# Editing a nanobody against an antibiotic biosynthesis monooxygenase

The target is an antibiotic biosynthesis monooxygenase from Chitinibacteraceae.

Target sequence: MTSSTVAKPDIPAATQGAVFRVDQFVVPNAVLPAFMKQVRRIDALLHEMPGCEQNLVLTRAHDADTTRVLTLVQWQSQTAMVVARDFVQQIYAAEGFAPPAFIQQLGVVADFGVFGVA

Starting nanobody, numbered sequentially along the chain: EVQLLESGGGLVQPGGSLRLSCAASGRPPSIIVMGWFRQAPGKGREFVATIEVSSGSTYYGDSVKGRFTISRDNSKNTAYLQMNSLRAEDTAVYYCAAVPEPKDDDDDDILKLYWGQGTQVTVSS

Modelled complex:
């Protein structure tokens, strides 16, 4: 599950505006279809958000029983990322959906990050 | 298919007021969130306000809080943005946005945003 909640970016001097939200997940293969359905669902929303310049969902094998999923979203600015976060949080509230609980229930291990361009 | 029809934009002097409307029509899934974004010349699109349909809860961008009020008329499936104490920096194209209720049928469950065509607001002394 891609979380829109972000820590403040650590923005290096190389790029002053663009920020990247990059999340990684280790997903048990048995629940991978359920996990990917939610990832693709939110990825479609993020694609529509103002300031989203690129979004990708990538996968690779992690071990025999798990898959690593990486989600990447390039935002025009930190402001654009924060706006999208707030909007997504409202949608989750309206749906009664709690991403941390979903991740825990599926046994997914998550690593969330906000990056600047070096 | 949901269609959003915006109205209420125009030219106004600083300190003035405008009321924007966004009517949702068509045969949609139910709408769960409605809101407004704006884009000023030479700038990125900025969040203005949203309202959750079921709870009536609202959120506002920092630059408009206290001056703008979002509301909804449940009987008309219409959202309103009351803009008071307008300033030159409020000049922008204002876009209505709507989020449909997720389908119970998981096969087609994708979050899709519906956008209006935009309405121009110009605040000029």
């Amino acid at each position: 599950m891609t979380s829109s909640t972000v820590a403040k970016p650590d923005i290096p001097a190389a790029t002053q505006g663009a920020v990247f939200r990059v999340d990684q997940f280790v997903v048990p293969n048995a629940v991978l279809p359920a996990f990917m359905k939610q990832v693709r669902r939110i990825d479609a929303l993020l694609h529509e958000m103002p300031g989203c310049e690129q979004n990708l969902v990538l996968t690779r094998a992690h071990d025999a029983d798990t898959t690593r999923v990486l989600t990447l979203v390039q935002w025009q600015s930190q402001t654009a990322m924060v706006v999208a976060r707030d909007f997504v949080q409202q949608i989750y509230a309206a749906e009664g959906f709690a991403p941390p609980a979903f991740i825990q229930q599926l046994g997914v291990v998550a690593d969330f990050g906000v990056f600047g361009v070096a | 298919e949901v269609q959003l029809l915006e109205s209420g934009g125009g030219l106004v002097q600083p300190g003035g007021s405008l009321r924007l409307s966004c009517a949702a029509s068509g045969r949609p899934p139910s709408i769960i969130v409605m809101g407004w974004f704006r884009q000023a010349p030479g700038k990125g699109r900025e969040f203005v306000a949203t309202i959750e349909v079921s709870s009536g809860s609202t959120y506002y961008g920092d630059s408009v809080k206290g001056r703008f009020t979002i509301s909804r008329d449940n009987s008309k499936n219409t959202a309103y943005l009351q803009m008071n104490s307008l300033r030159a920096e409020d000049t922008a194209v204002y876009y209505c946005a709507a989020v449909p209720e997720p389908k119970d049928d998981d096969d087609d469950d994708i979050l899709k945003l519906y956008w209006g065509q935009g309405t121009q607001v110009t605040v000029s002394s």

All structures and binding outcomes described here are computed predictions, not measurements.

## Step 1: T50R

As a variant of the starting design, which is the first parent, T50R is predicted to be a far weaker binder. In the parent, T50 of CDR2 rests against target F87 and hydrogen-bonds to target Q90. Arginine replaces this small hydroxyl side chain with a long, charged one that these surroundings may not accommodate. The variant cannot be placed reliably on the target, so the cause is uncertain. The edit is dropped.

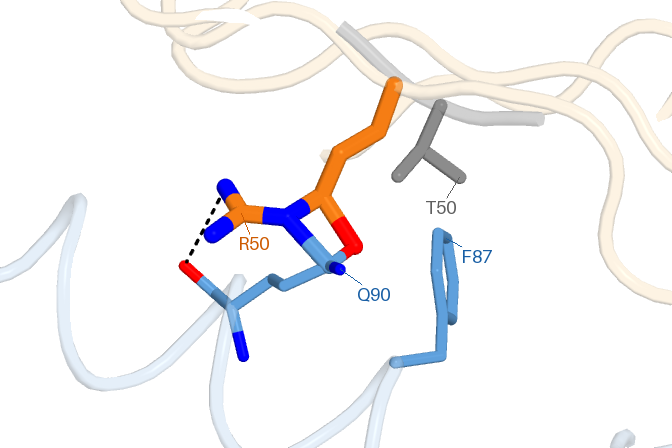
T50R beside target F87 and Q90, with the old side chain in gray, the new one in orange and target residues in blue. The close-ups each come from a single predicted structure, whose polar contacts are dashed; a bond that most other predictions lack is treated as absent in the text.

## Step 2: Y59H/L111F

As a result of Y59H/L111F, predicted affinity holds. In CDR2, histidine touches target Q90 just as tyrosine does. In CDR3, phenylalanine retains leucine's contacts with target R41, L45 and I91 and also reaches E95. Both replacements appear to do much the same job as the originals, and the extra reach brings no net benefit. The parent stays.

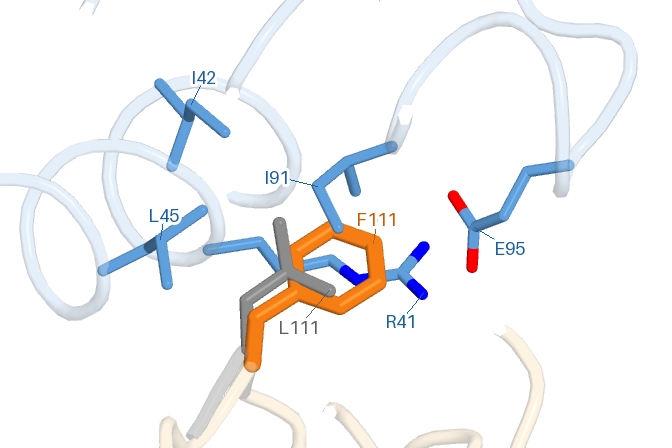
L111F among target R41, I42, L45, I91 and E95.

## Step 3: V99I/E101A

Following V99I/E101A, modelled affinity decreases relative to the parent. V99 of CDR3 lies against the hydrophobic target residues F87 and I91, while binder E101 has no stable contact. Isoleucine's extra carbon may crowd a close fit, or removing the glutamate may alter the loop. With no dependable structure for the variant, neither edit can be singled out, and both are dropped.

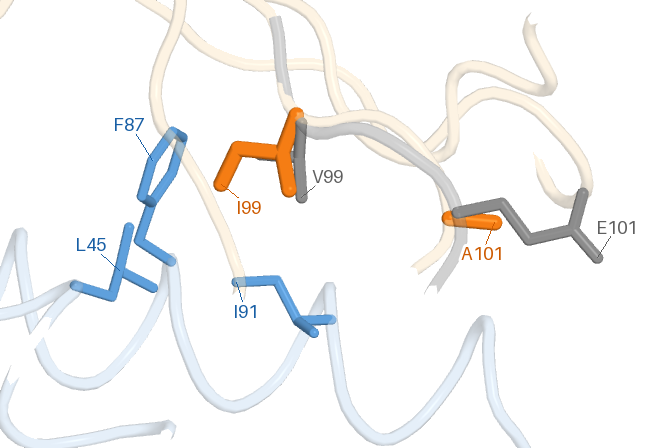
V99I/E101A with target L45, F87 and I91.

## Step 4: L113G

For L113G, binding is expected to fall. The parent's L113, late in CDR3, touches target L45, E48 and F87. Glycine has no side chain to cover that surface and also loosens the backbone. Either effect could account for the loss, although the variant's position on the target is unresolved. Leucine is retained.

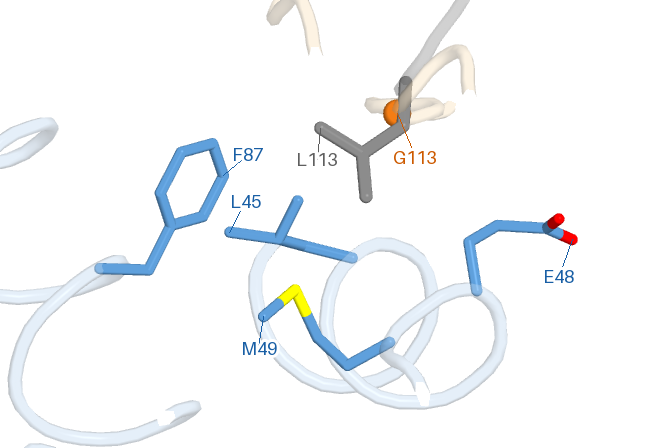
L113G near target L45, E48, M49 and F87.

## Step 5: E52N/D106Q

The E52N/D106Q variant brings neither gain nor loss in predicted binding. E52 of CDR2 only grazes target Q90, A93 and A94, whereas asparagine settles against A94. In CDR3, glutamine gives up the salt bridge from D106 to target K37, and the hydrogen bond from binder T50 to target Q90 also disappears. These polar links may be worth little, or the new contact may offset them. Neither edit is carried forward.

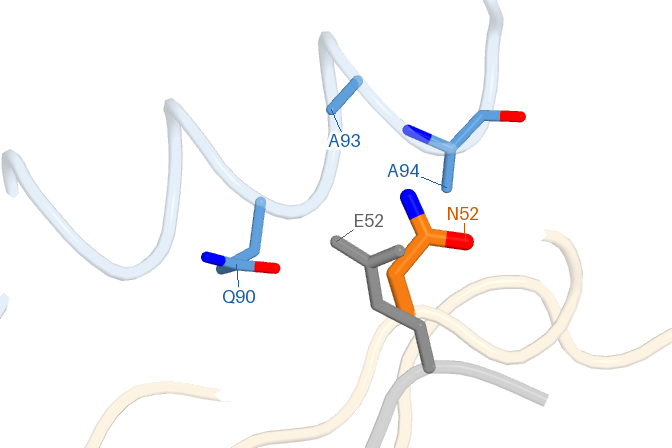
E52N beside target Q90, A93 and A94.

## Step 6: L111V

Compared with the parent, L111V is predicted to be about as effective a binder. The shorter valine keeps target R41 within reach but loses L45 and I91, and the salt bridge between binder D109 and target R41 is lost as well. That this costs so little suggests leucine gains little from those contacts in the first place. The parent is unchanged.

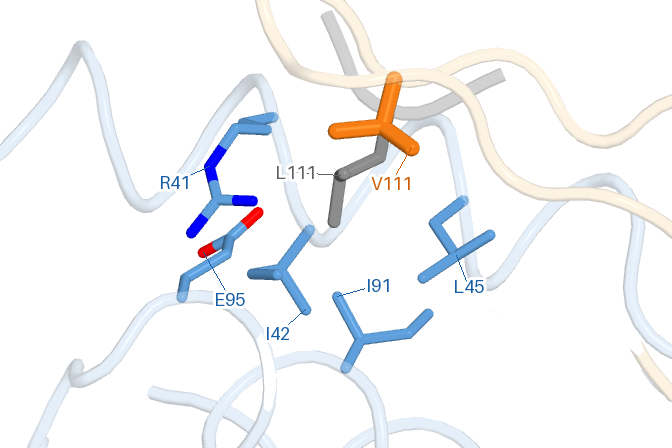
L111V among target R41, I42, L45, I91 and E95.

## Step 7: I110L/L111W

As a result of I110L/L111W, computed affinity increases. At binder position 110, leucine keeps the contact with target A44 and adds R41. At 111, tryptophan retains target R41, L45 and I91 and extends to I42, Y92 and E95. Its broad ring plausibly fills the space between these helical stretches better than valine, leucine or phenylalanine, though this step does not separate the two edits.

Elsewhere, binder D109 gains a backbone hydrogen bond with target R41, binder L113 loses target L45, and binder E101 comes close to the like charge of target E95. The variant becomes the parent.

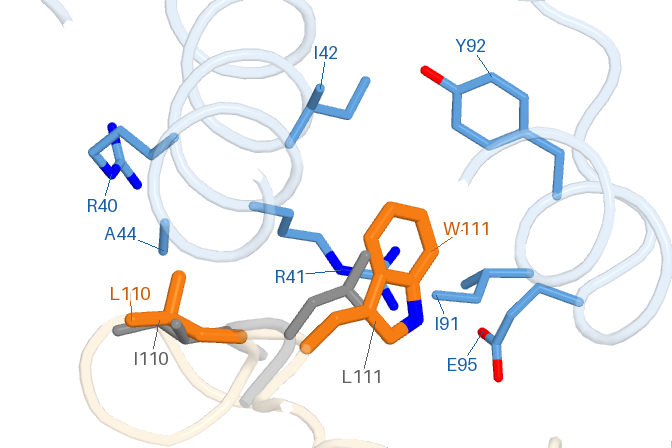
I110L/L111W with target R40, R41, I42, A44, I91, Y92 and E95.

## Step 8: E101P/P102V

Following E101P/P102V, predicted affinity increases over that of the new parent. Proline at 101 removes the negative charge near target E95 and only brushes that residue. Valine at 102 makes steady contact with target R41, which the old proline scarcely reaches.

Binder K103 and D106 gain backbone hydrogen bonds with target R41, and binder D107 meets target K37, while a salt bridge from binder D109 to that lysine is lost. Relief of repulsion and a better loop shape may both contribute. The two edits are carried forward together.

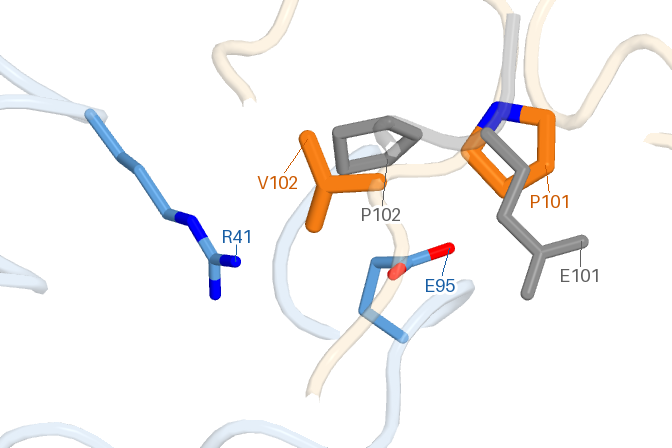
E101P/P102V near target R41 and E95.

## Step 9: E52M

For E52M, binding is expected to hold. In this parent, the glutamate touches target A94, and methionine spreads further, over Q90 and A93. Binder F37 and Y59 gain contacts with target F87 and Q90, respectively, but binder S57 loses a backbone hydrogen bond with Q90. The gains and the loss may cancel, and the edit is not kept.

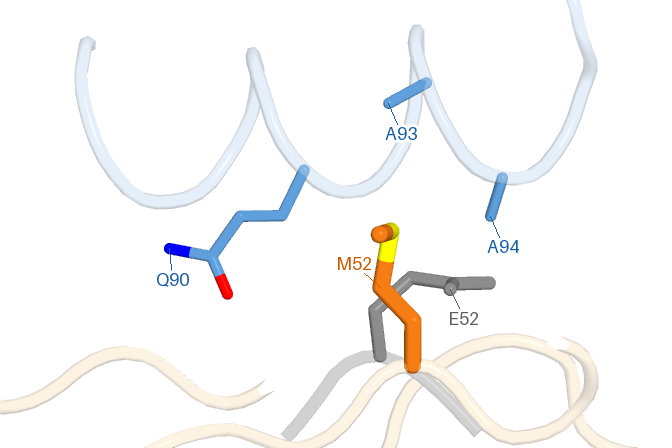
E52M beside target Q90, A93 and A94.

## Step 10: L110I/W111L

The L110I/W111L variant is predicted to bind far worse and is dropped. These edits undo step 7. Binder position 110 loses target R40 and A44, keeping only R41, while position 111 keeps target R41 and L45 but loses I91, Y92 and E95.

The backbone hydrogen bonds linking binder K103 and D106 to target R41 also vanish, and new contacts from binder F37, E52 and L113 do not compensate. The loop arrangement from step 8 therefore seems to depend on the residues introduced in step 7.

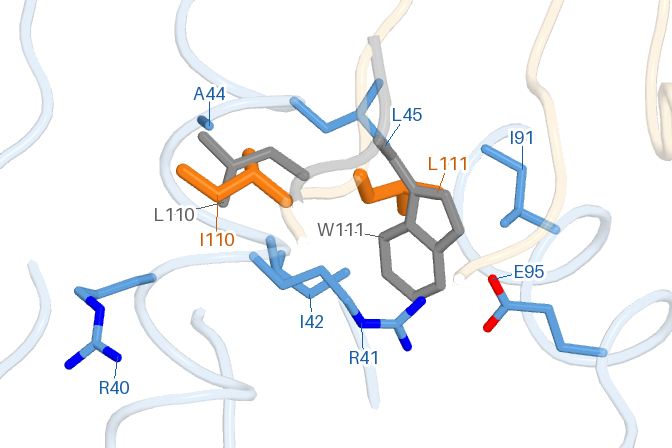
L110I/W111L with target R40, R41, I42, A44, L45, I91 and E95.

## Step 11: T50R/E52I

As a variant of the parent, T50R/E52I is a stronger predicted binder. Arginine gives up threonine's hydrogen bond to target Q90, but lies along F87 and Q90 and forms a salt bridge with target D86. Isoleucine at 52 touches target Q90 in place of A94. Binder F37 and F47 gain target F87, and binder I32 gains target I91, while binder V33 and S57 lose contacts.

T50R alone is very costly in step 1, so context matters. Removing the nearby E52 may free the arginine to pair with the target, or the revised CDR3 may support a pose that suits it. Both edits enter the parent.

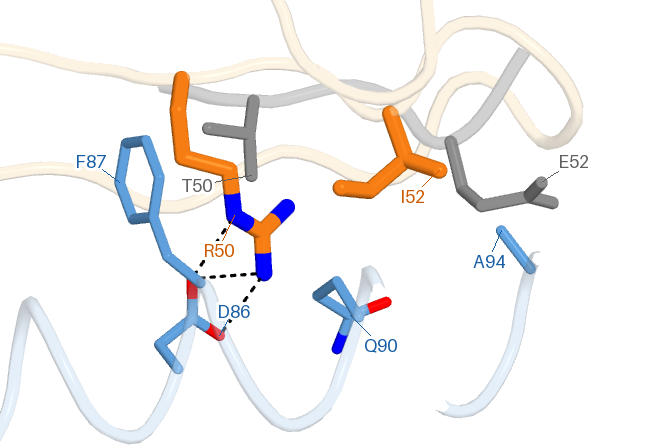
T50R/E52I beside target D86, F87, Q90 and A94.

## Step 12: D109R/L113R

As a result of D109R/L113R, modelled affinity decreases sharply. In the parent, D109 shares a backbone hydrogen bond with target R41. Binder L113 shares one with target E48 and rests against E48 and M49. Arginine at 109 may be repelled by target R41, and at 113 it puts a charge where leucine offers a hydrophobic surface. No trustworthy complex emerges to distinguish these explanations, and both edits are discarded.

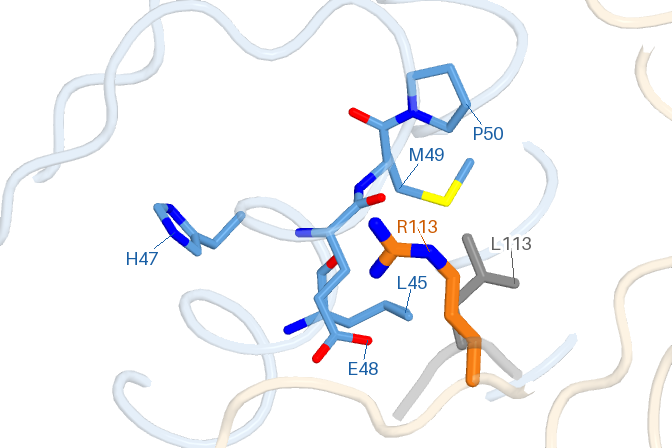
L113R, with the variant laid onto the parent's pose, near target L45, H47, E48, M49 and P50.

## Step 13: D105I/L113A

Following D105I/L113A, predicted affinity falls far below the parent's. D105 of CDR3 only skims target K37, whereas binder L113 sits against target E48 and M49. The variant has no reliable placement, but lost hydrophobic contact at 113 would agree with the glycine and arginine results. A penalty for putting isoleucine into an acidic, probably exposed stretch is also possible. The parent stays.

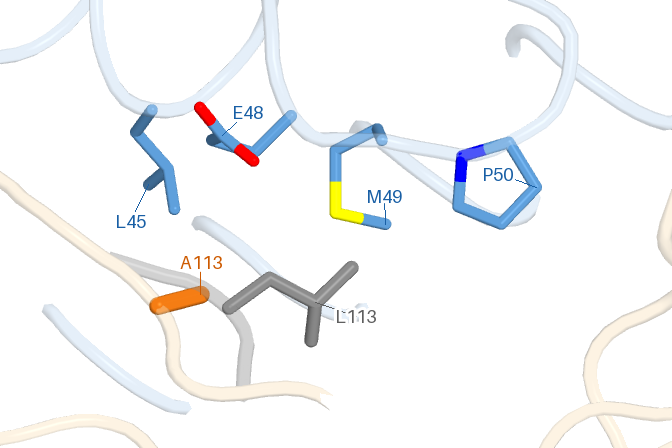
L113A near target L45, E48, M49 and P50.

## Step 14: P100S

For P100S, binding is expected to rise. Neither proline nor serine at this CDR3 position makes lasting contact with the target, so the effect is probably indirect. Binder V99 gains contact with target F87, and binder W111 gains a hydrogen bond to target E95. Meanwhile, binder D104 loses a salt bridge with target R41, and binder L110 leaves target A44. Releasing proline's backbone restraint may let the contacting residues seat better. The edit is carried forward.

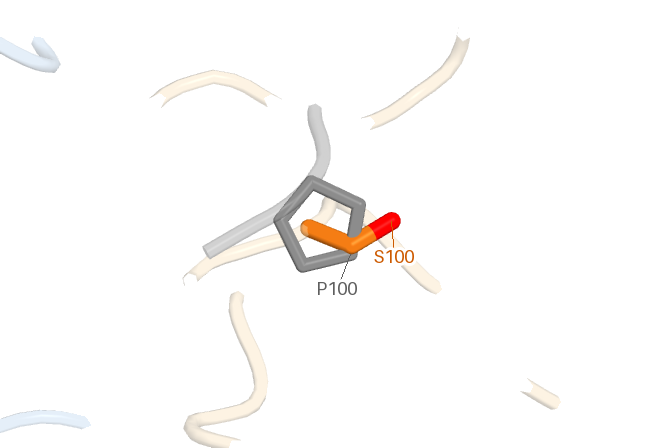
P100S, with no target residue close enough to be drawn.

## Step 15: L110I

The L110I variant shows no real gain or loss in computed binding. Leucine touches target R41, whereas isoleucine touches target A44, an apparently even trade. This tolerance suggests that position 111 accounts for most of the change in steps 7 and 10, although the parent here is different. Leucine stays.

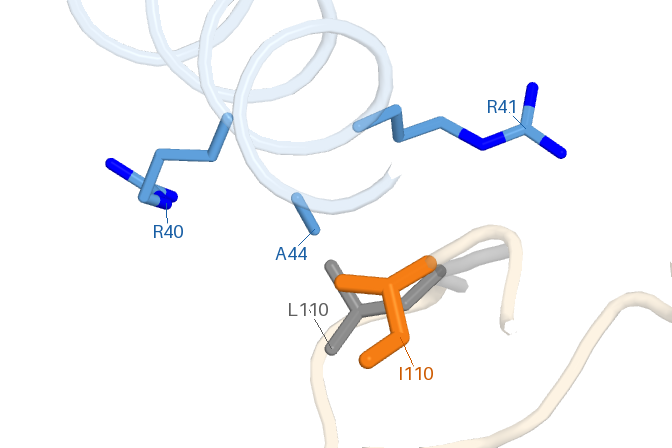
L110I beside target R40, R41 and A44.

## Step 16: R50E/V99I

Compared with the parent, R50E/V99I is predicted to be a much weaker binder. Glutamate at 50 cannot reproduce arginine's salt bridge with target D86 and would probably repel it. Binder V99 fits against target L45, F87 and I91, where isoleucine may be too bulky, as suggested in step 3. The variant's binding geometry is uncertain, so the loss cannot be divided between the edits. Both are dropped.

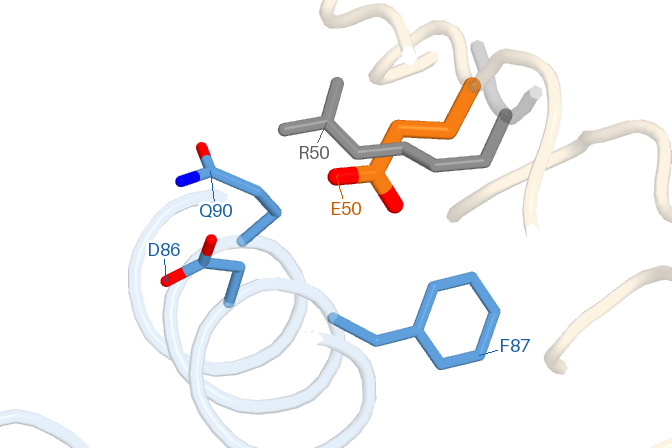
R50E beside target D86, F87 and Q90.

## The resulting design

The best design is the variant from step 14. It carries T50R/E52I/P100S/E101P/P102V/I110L/L111W and is predicted to bind far better than the starting nanobody, with a confidently modelled interface.

Final sequence: EVQLLESGGGLVQPGGSLRLSCAASGRPPSIIVMGWFRQAPGKGREFVARIIVSSGSTYYGDSVKGRFTISRDNSKNTAYLQMNSLRAEDTAVYYCAAVSPVKDDDDDDLWKLYWGQGTQVTVSS

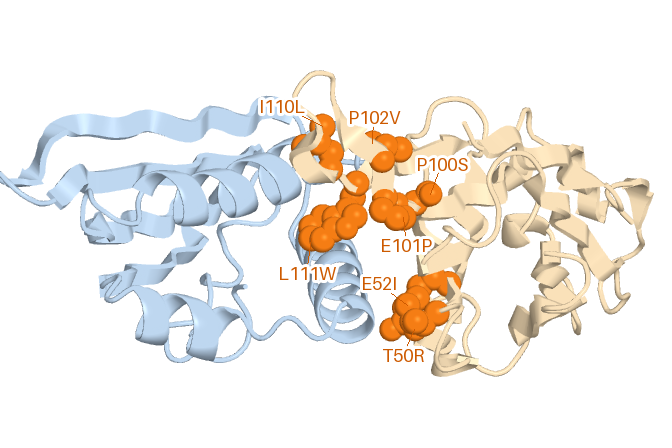
The whole final complex, with the target in pale blue, the binder in pale orange and side chains that differ from the start as orange spheres.

## What this target wants from a binder

The predictions favor hydrophobic coverage of the target's helical surface around L45, F87 and I91. Tryptophan suits binder position 111, where it spans from target R41 and I42 to Y92 and hydrogen-bonds to E95. Valine at binder position 99 and leucine at 113 are worth preserving, although 99 is edited only alongside other positions. The binder's framework aromatics F37, F47 and W115, never edited, together cover target P50, V83 and F87.

In CDR2, the predictions favor arginine at 50, opposite target D86, when it comes with I52 and the revised CDR3. Within CDR3, they favor S100, P101 and V102, probably for the loop shape they permit. Binder position 110 accepts either leucine or isoleucine.

The changes to avoid, as modelled, are returning 111 to leucine and putting a tiny or positively charged residue at 113. Paired edits also caution against like charges facing target R41, D86 or E95. Added contact alone, as with methionine at binder position 52, does not ensure better predicted binding.